Interviewer: The target is KhpA, an RNA-binding protein from Bacillota. Where does the nanobody sit on it?

Designer: The modelled site spans a helical surface, an adjoining loop and a strand near the end of the chain. It mixes hydrophobic side chains, glycines and charged groups.

Interviewer: Here is the target sequence: MKELLETIVFALVDEKDQVVITEEEDKDGNTVLKISAAPNDVGRIIGKNGNTITAIRKILRAYAVKQRKRVIVDVL

And the starting nanobody: QLQLVESGGGLVQAGGSMRLSCAASRNADLGYVGWHRQAPGKQRELVAKIIVDETYYADSVKGRFTISRDNTKNTVYLQMNSLKVEDTAVYYCAAIDTSEEEWYWGQGTQVTVSS

A model of the two together, with the target as the first chain:
Amino acid sequence: MKELLETIVFALVDEKDQVVITEEEDKDGNTVLKISAAPNDVGRIIGKNGNTITAIRKILRAYAVKQRKRVIVDVL
Amino acid sequence: QLQLVESGGGLVQAGGSMRLSCAASRNADLGYVGWHRQAPGKQRELVAKIIVDETYYADSVKGRFTISRDNTKNTVYLQMNSLKVEDTAVYYCAAIDTSEEEWYWGQGTQVTVSS
Repeated sequence: MKELLETIVFALVDEKDQVVITEEEDKDGNTVLKISAAPNDVGRIIGKNGNTITAIRKILRAYAVKQRKRVIVDVL
Repeated sequence: QLQLVESGGGLVQAGGSMRLSCAASRNADLGYVGWHRQAPGKQRELVAKIIVDETYYADSVKGRFTISRDNTKNTVYLQMNSLKVEDTAVYYCAAIDTSEEEWYWGQGTQVTVSS
């Protein structure tokens, strides 16, 4: 899941060197993917009307269902 | 020139409740809205945020604080219950106008929790 998210985020941002994505599990068993990016790039990841982050979440959740996992995508 | 104006801060006794408000000066596409706080001598930290339709909370406030927004009023709220002395800080509203790709910050409102 992390590598898929990285591929998408690297395509969206200007400051690729500032992108850090971490993968953790929370107490409820969710896989939590956290995106750290340059301040100017956070808006690009979210997108107009939230459309970009919504699409990213939908893709990762569909992938996670096939892996029998729950995923949360957070932007720091 | 989006402006964020916080209100609702003040002095409250431990165990009490308080509601903060953050009014945006115009209707904007705010894909990120959130509350941060800074205690004396500490770095500013996230308290709670809404990214589109999902909410996130710092572990220290989960179960006690609730973030919400009313898009018809361009206002973001932070309901703070079961307040602790450790919650004493200046609370800042933050937002990203995704059409501008810019961060905006309020001036902050002081919250003081006394024992």

Designer: Numbering runs sequentially along each chain, with no antibody scheme. All structures and binding effects here come from computation rather than measurement. Each step makes substitutions in the template, the best binder so far, and is compared with it.

Interviewer: The first step is D to N at position 29, Y to Q at position 56 and I to T at position 96. What happens?

Designer: It is predicted to diminish binding greatly. In the template, D29 hydrogen-bonds to the target's N49 backbone, Y56 to its R57 and V73 backbone, and I96 rests against its V42. Losing a ring and a hydrophobic contact may hurt, but the variant has no reliable pose to inspect.

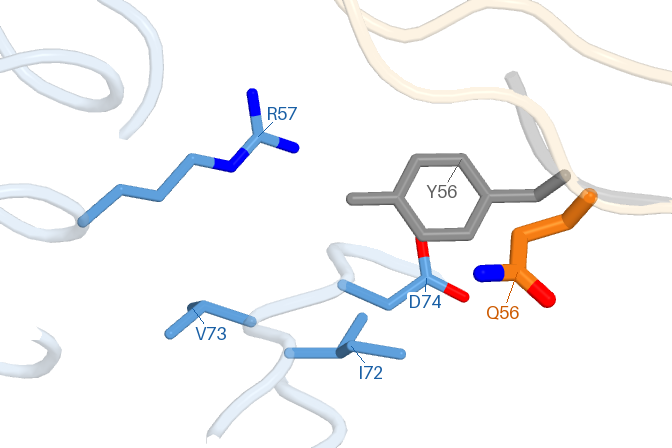
Y to Q at position 56, with the old side chain gray, the new one orange, and target R57, I72, V73 and D74 blue. Here and below, any dashes link polar atoms that lie close in one sampled model; a bond that most other predictions lack is treated as absent in the text.

Interviewer: What about I to D at position 51, Y to N at position 56 and E to Q at position 101?

Designer: Predicted binding is sharply diminished, and the binder's placement is uncertain. Aspartate would put a charge where I51 meets the target's hydrophobic I46 and V75, while glutamine cannot keep E101's salt bridge to target R44.

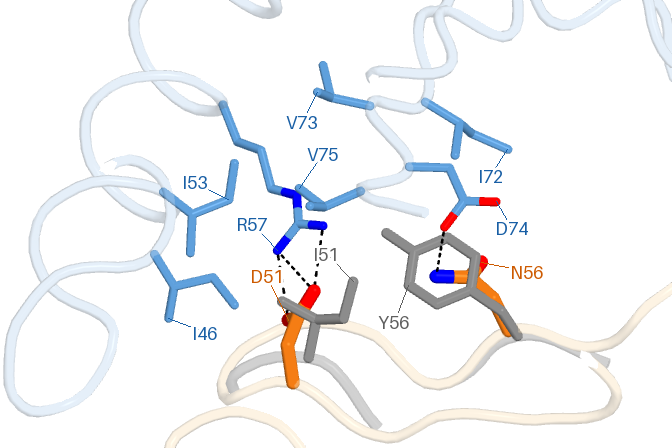
I to D at position 51 and Y to N at position 56, near target I46, R57, D74 and V75.

Interviewer: And Y to M at position 32, in CDR1?

Designer: That is predicted to boost binding, and it becomes the template. Tyrosine only grazes target I46 and V75, whereas methionine settles against both, probably because its flexible, nonpolar chain fits better. Binder I51 shifts from target I46 to I53, and binder W103 loses a hydrogen bond to the target's P39 backbone.

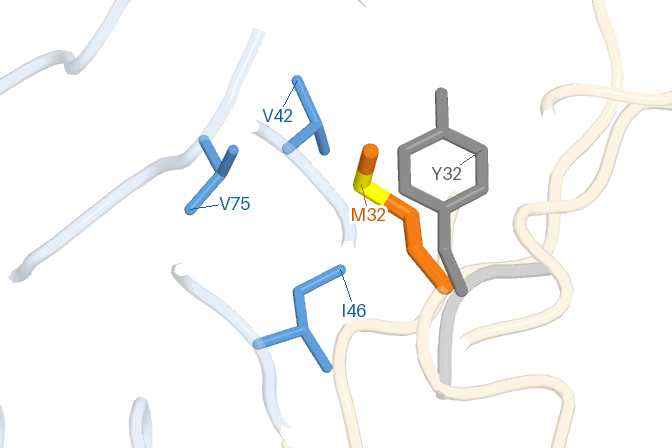
Y to M at position 32, beside target V42, I46 and V75.

Interviewer: Next come D to Q at position 29, K to W at position 49 and Y to S at position 56.

Designer: Together they are predicted to diminish binding severely. No dependable pose emerges. The template's K49 forms a salt bridge with target D74, which tryptophan cannot do, and serine lacks the ring that Y56 lays against the same strand.

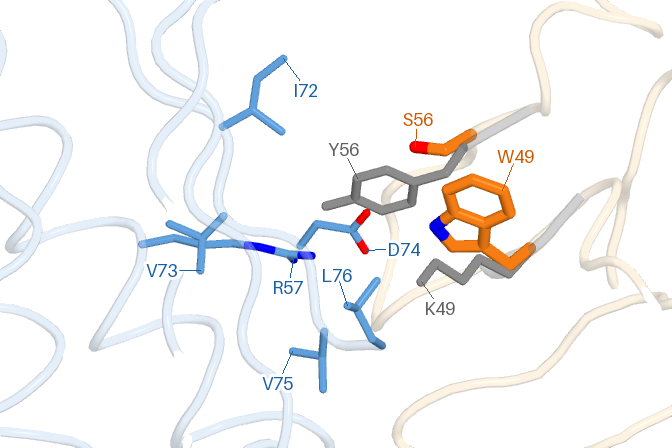
Y to S at position 56 and K to W at position 49, overlaid on the earlier pose near target R57, D74 and V75.

Interviewer: How about I to F at position 96, E to R at position 101 and W to Y at position 103, all in CDR3?

Designer: A large boost to binding is predicted, and all three enter the template. Where I96 reaches only target V42, F96 covers P39, V42, G43 and I46, a patch that plausibly suits a broad ring. R101 gives up the salt bridge to target R44, and sits near that like charge, but contacts N40 and G43 and hydrogen-bonds to the N40 backbone. Y103 keeps the contact with target P39 and adds a hydrogen bond to the L76 backbone. No single substitution can take the credit.

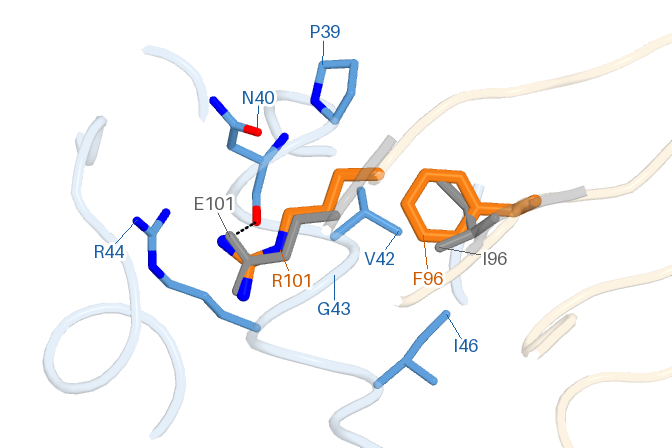
I to F at position 96 and E to R at position 101, with target P39, N40, V42, G43, R44 and I46.

Interviewer: What does Y to L at position 56 do alone?

Designer: Predicted binding is essentially unchanged, so the template stays. Leucine keeps contact with target I72 and D74 but loses the hydrogen bonds to R57 and V73. Those bonds may be dispensable, although new contacts could compensate, including a salt bridge from binder K62 to target D28.

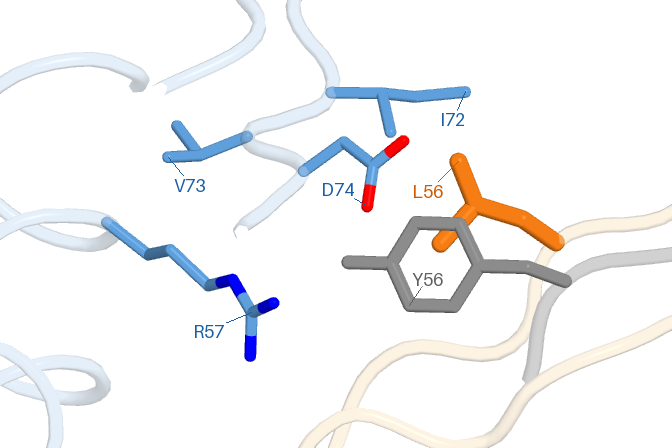
Y to L at position 56, beside target R57, I72, V73 and D74.

Interviewer: And I to V at position 51, F to L at position 96 and T to V at position 98?

Designer: This set is expected to diminish binding greatly. L96 retains only target V42 from the ring's patch. V51 still touches target V75 but leaves D74, V98 leaves target G43, and binder R101 loses its backbone hydrogen bond. The combined loss of packing is a likely cause.

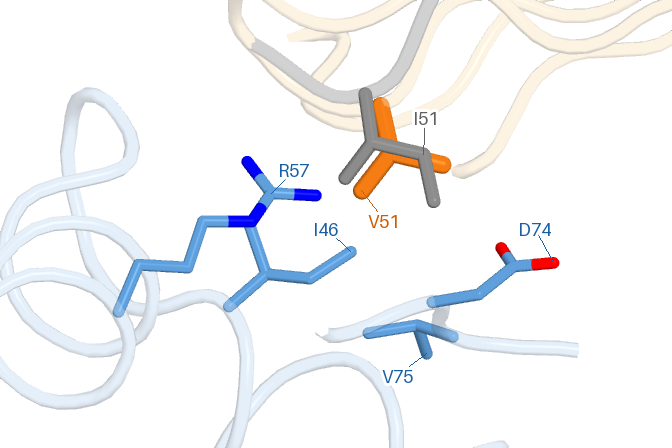
I to V at position 51, with target I46, R57, D74 and V75.

Interviewer: What about K to Y at position 49, in CDR2?

Designer: On its own, it is predicted to diminish binding sharply, leaving no trustworthy pose. Lysine both pairs with target D74 and hydrogen-bonds to the V75 backbone. A neutral ring apparently cannot replace that charged tip.

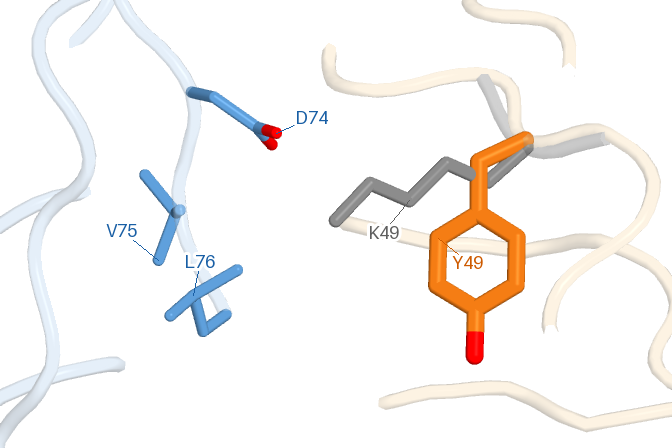
K to Y at position 49, overlaid on the earlier pose beside target D74, V75 and L76.

Interviewer: Then D to S at position 29, M to L at position 32 and I to P at position 51?

Designer: Computed binding is heavily diminished, with the pose unresolved. Proline could distort the CDR2 backbone where it hydrogen-bonds to target R57. Serine may not reach target N49, and leucine may fit target I46 and V75 less well than methionine.

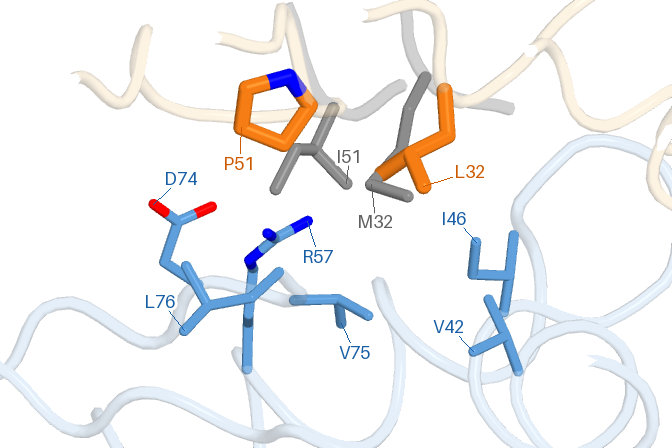
M to L at position 32 and I to P at position 51, near target I46, R57 and V75.

Interviewer: What follows from M to L at position 32, R to E at position 101 and Y to W at position 103?

Designer: The prediction is much diminished binding. L32 merely brushes target V75, E101 touches target N40 without the hydrogen bond, and W103 makes no lasting contact. Restoring glutamate does not restore its salt bridge to target R44, so matching charges on paper seems insufficient.

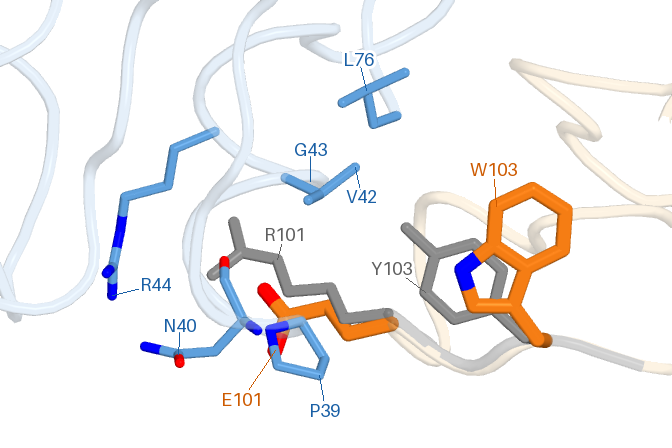
R to E at position 101 and Y to W at position 103, with target P39, N40, R44 and L76.

Interviewer: And I to W at position 51, Y to K at position 56 and R to F at position 101?

Designer: They are predicted to diminish binding greatly. Without a settled pose, the reasons are tentative: tryptophan may crowd target V75, lysine brings positive charge near target R57, and phenylalanine's side chain cannot hydrogen-bond to target N40.

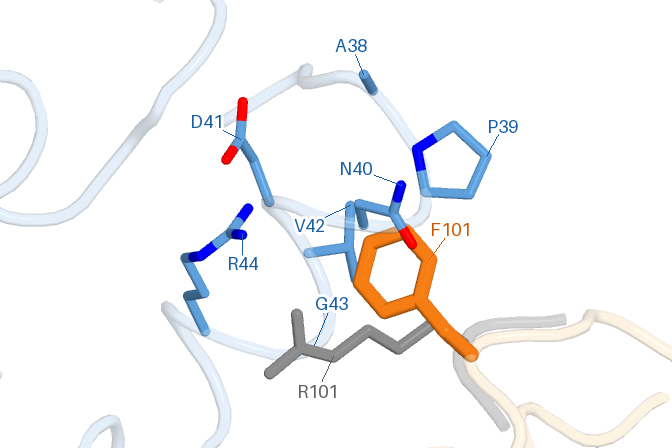
R to F at position 101, overlaid on the earlier pose near target N40, G43 and R44.

Interviewer: How about G to I at position 31, T to D at position 98 and Y to L at position 103?

Designer: Expected binding is strongly diminished, and no clear placement is found. Isoleucine adds bulk where G31 skims target I46. Aspartate risks burying a charge where T98 meets target G43, I46 and G47, and leucine lacks a hydroxyl to offer the target's L76 backbone.

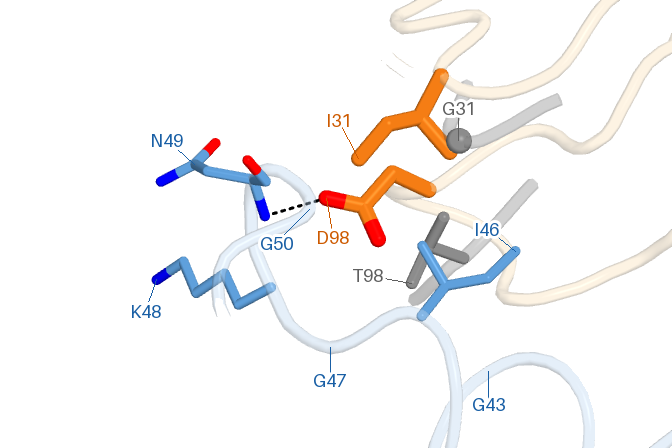
T to D at position 98 and G to I at position 31, near target G43, I46 and G47.

Interviewer: Now Y to V at position 56, F to M at position 96 and R to T at position 101?

Designer: That step is predicted to diminish binding by a wide margin. V56 keeps only target D74, M96 loses target P39 and G43, and T101 touches target N40 without hydrogen bonding. Binder Y103 also loses its contacts, suggesting that the smaller or slimmer side chains loosen the interface broadly.

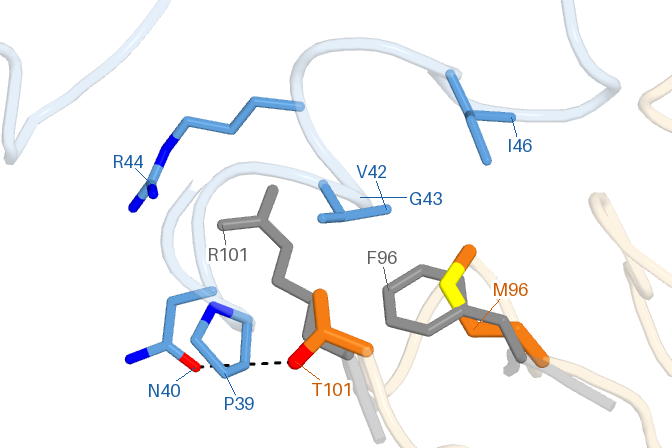
F to M at position 96 and R to T at position 101, with target P39, N40, V42, G43 and I46.

Interviewer: What about I to V at position 51, Y to F at position 56 and T to V at position 98?

Designer: These are predicted to boost binding, and all join the template. V51 keeps target V75 and the backbone hydrogen bond to R57. F56 lies against target I72 and D74 without tyrosine's hydrogen bonds, and V98 against target I46 and G47. Shedding two hydroxyls might make burial easier, but the contacts themselves don't explain the gain. Both valines also accompanied L96 earlier, which points to that leucine as the likely problem there.

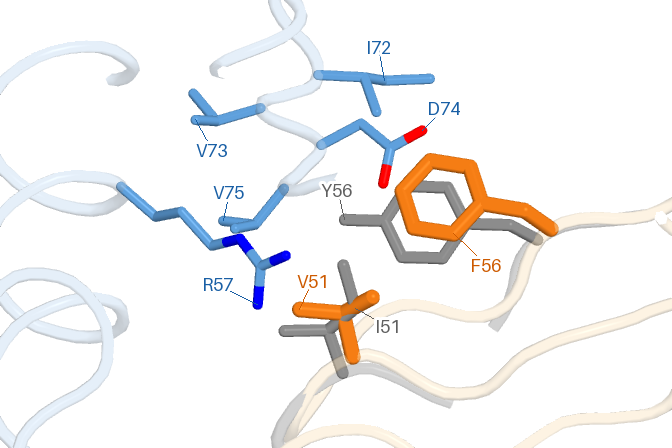
Y to F at position 56 and I to V at position 51, beside target R57, I72, D74 and V75.

Interviewer: And K to W at position 49, F to Y at position 56 and R to S at position 101?

Designer: Modelled binding is greatly diminished, with no convincing pose. Tyrosine served in earlier templates, so suspicion falls on losing K49's salt bridge to target D74 and R101's reach to target N40.

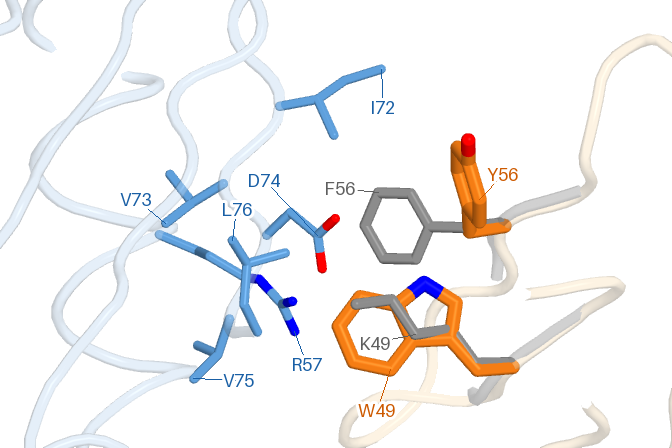
K to W at position 49 and F to Y at position 56, overlaid on the earlier pose near target I72, D74 and V75.

Interviewer: What does K to D at position 49 do?

Designer: Reversing that charge is predicted to diminish binding severely. The binder adopts a different pose, with D49 paired to target R57. Repulsion from lysine's former partner, target D74, plausibly drives the move.

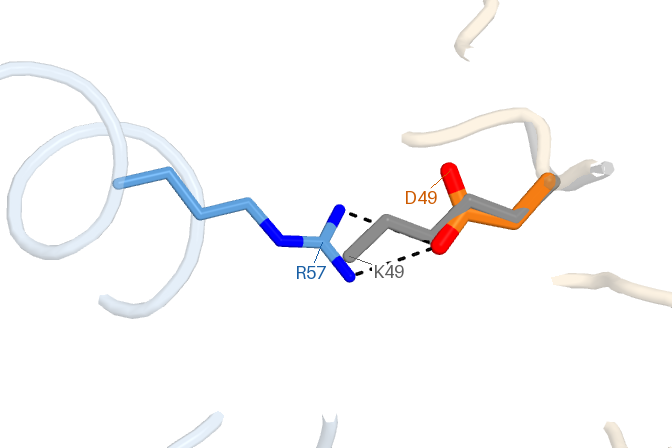
K to D at position 49, with the old binder overlaid on the new pose near target R57.

Interviewer: Which design comes out best overall?

Designer: The template carrying M32, V51, F56, F96, V98, R101 and Y103. Its interface is confidently modelled, and its predicted binding is far better than at the start. Its sequence is: QLQLVESGGGLVQAGGSMRLSCAASRNADLGMVGWHRQAPGKQRELVAKIVVDETFYADSVKGRFTISRDNTKNTVYLQMNSLKVEDTAVYYCAAFDVSEREYYWGQGTQVTVSS

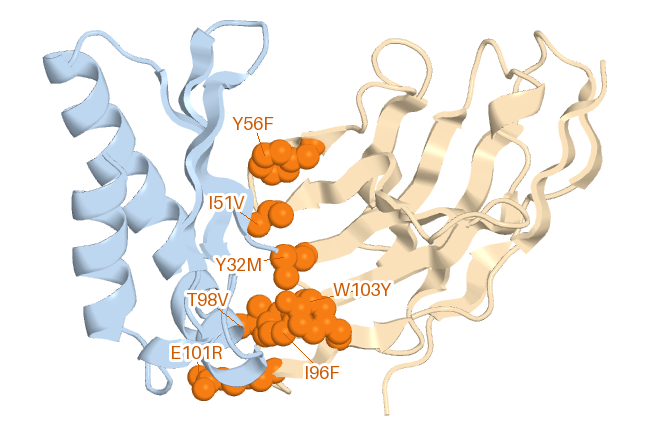
The final complex, with the target pale blue, the binder pale orange and side chains that differ from the start as orange spheres.

Interviewer: So what does this target want from a binder?

Designer: The predictions favor lysine at position 49 for target D74 and the V75 backbone, and methionine at 32 for target I46 and V75. Single substitutions support both. Combined substitutions suggest phenylalanine at 96 over the target's P39 to I46 patch, with R101 and Y103 hydrogen-bonding to target backbone. They also favor compact, uncharged side chains at 51 and 98 and a sizeable hydrophobic one at 56. Binder D53 and E54 pair with target R57 and R61, though neither is varied.

The predictions argue against replacing K49, giving up the ring at 96, or putting charge at 51, 56 or 98, although only the first is examined in isolation.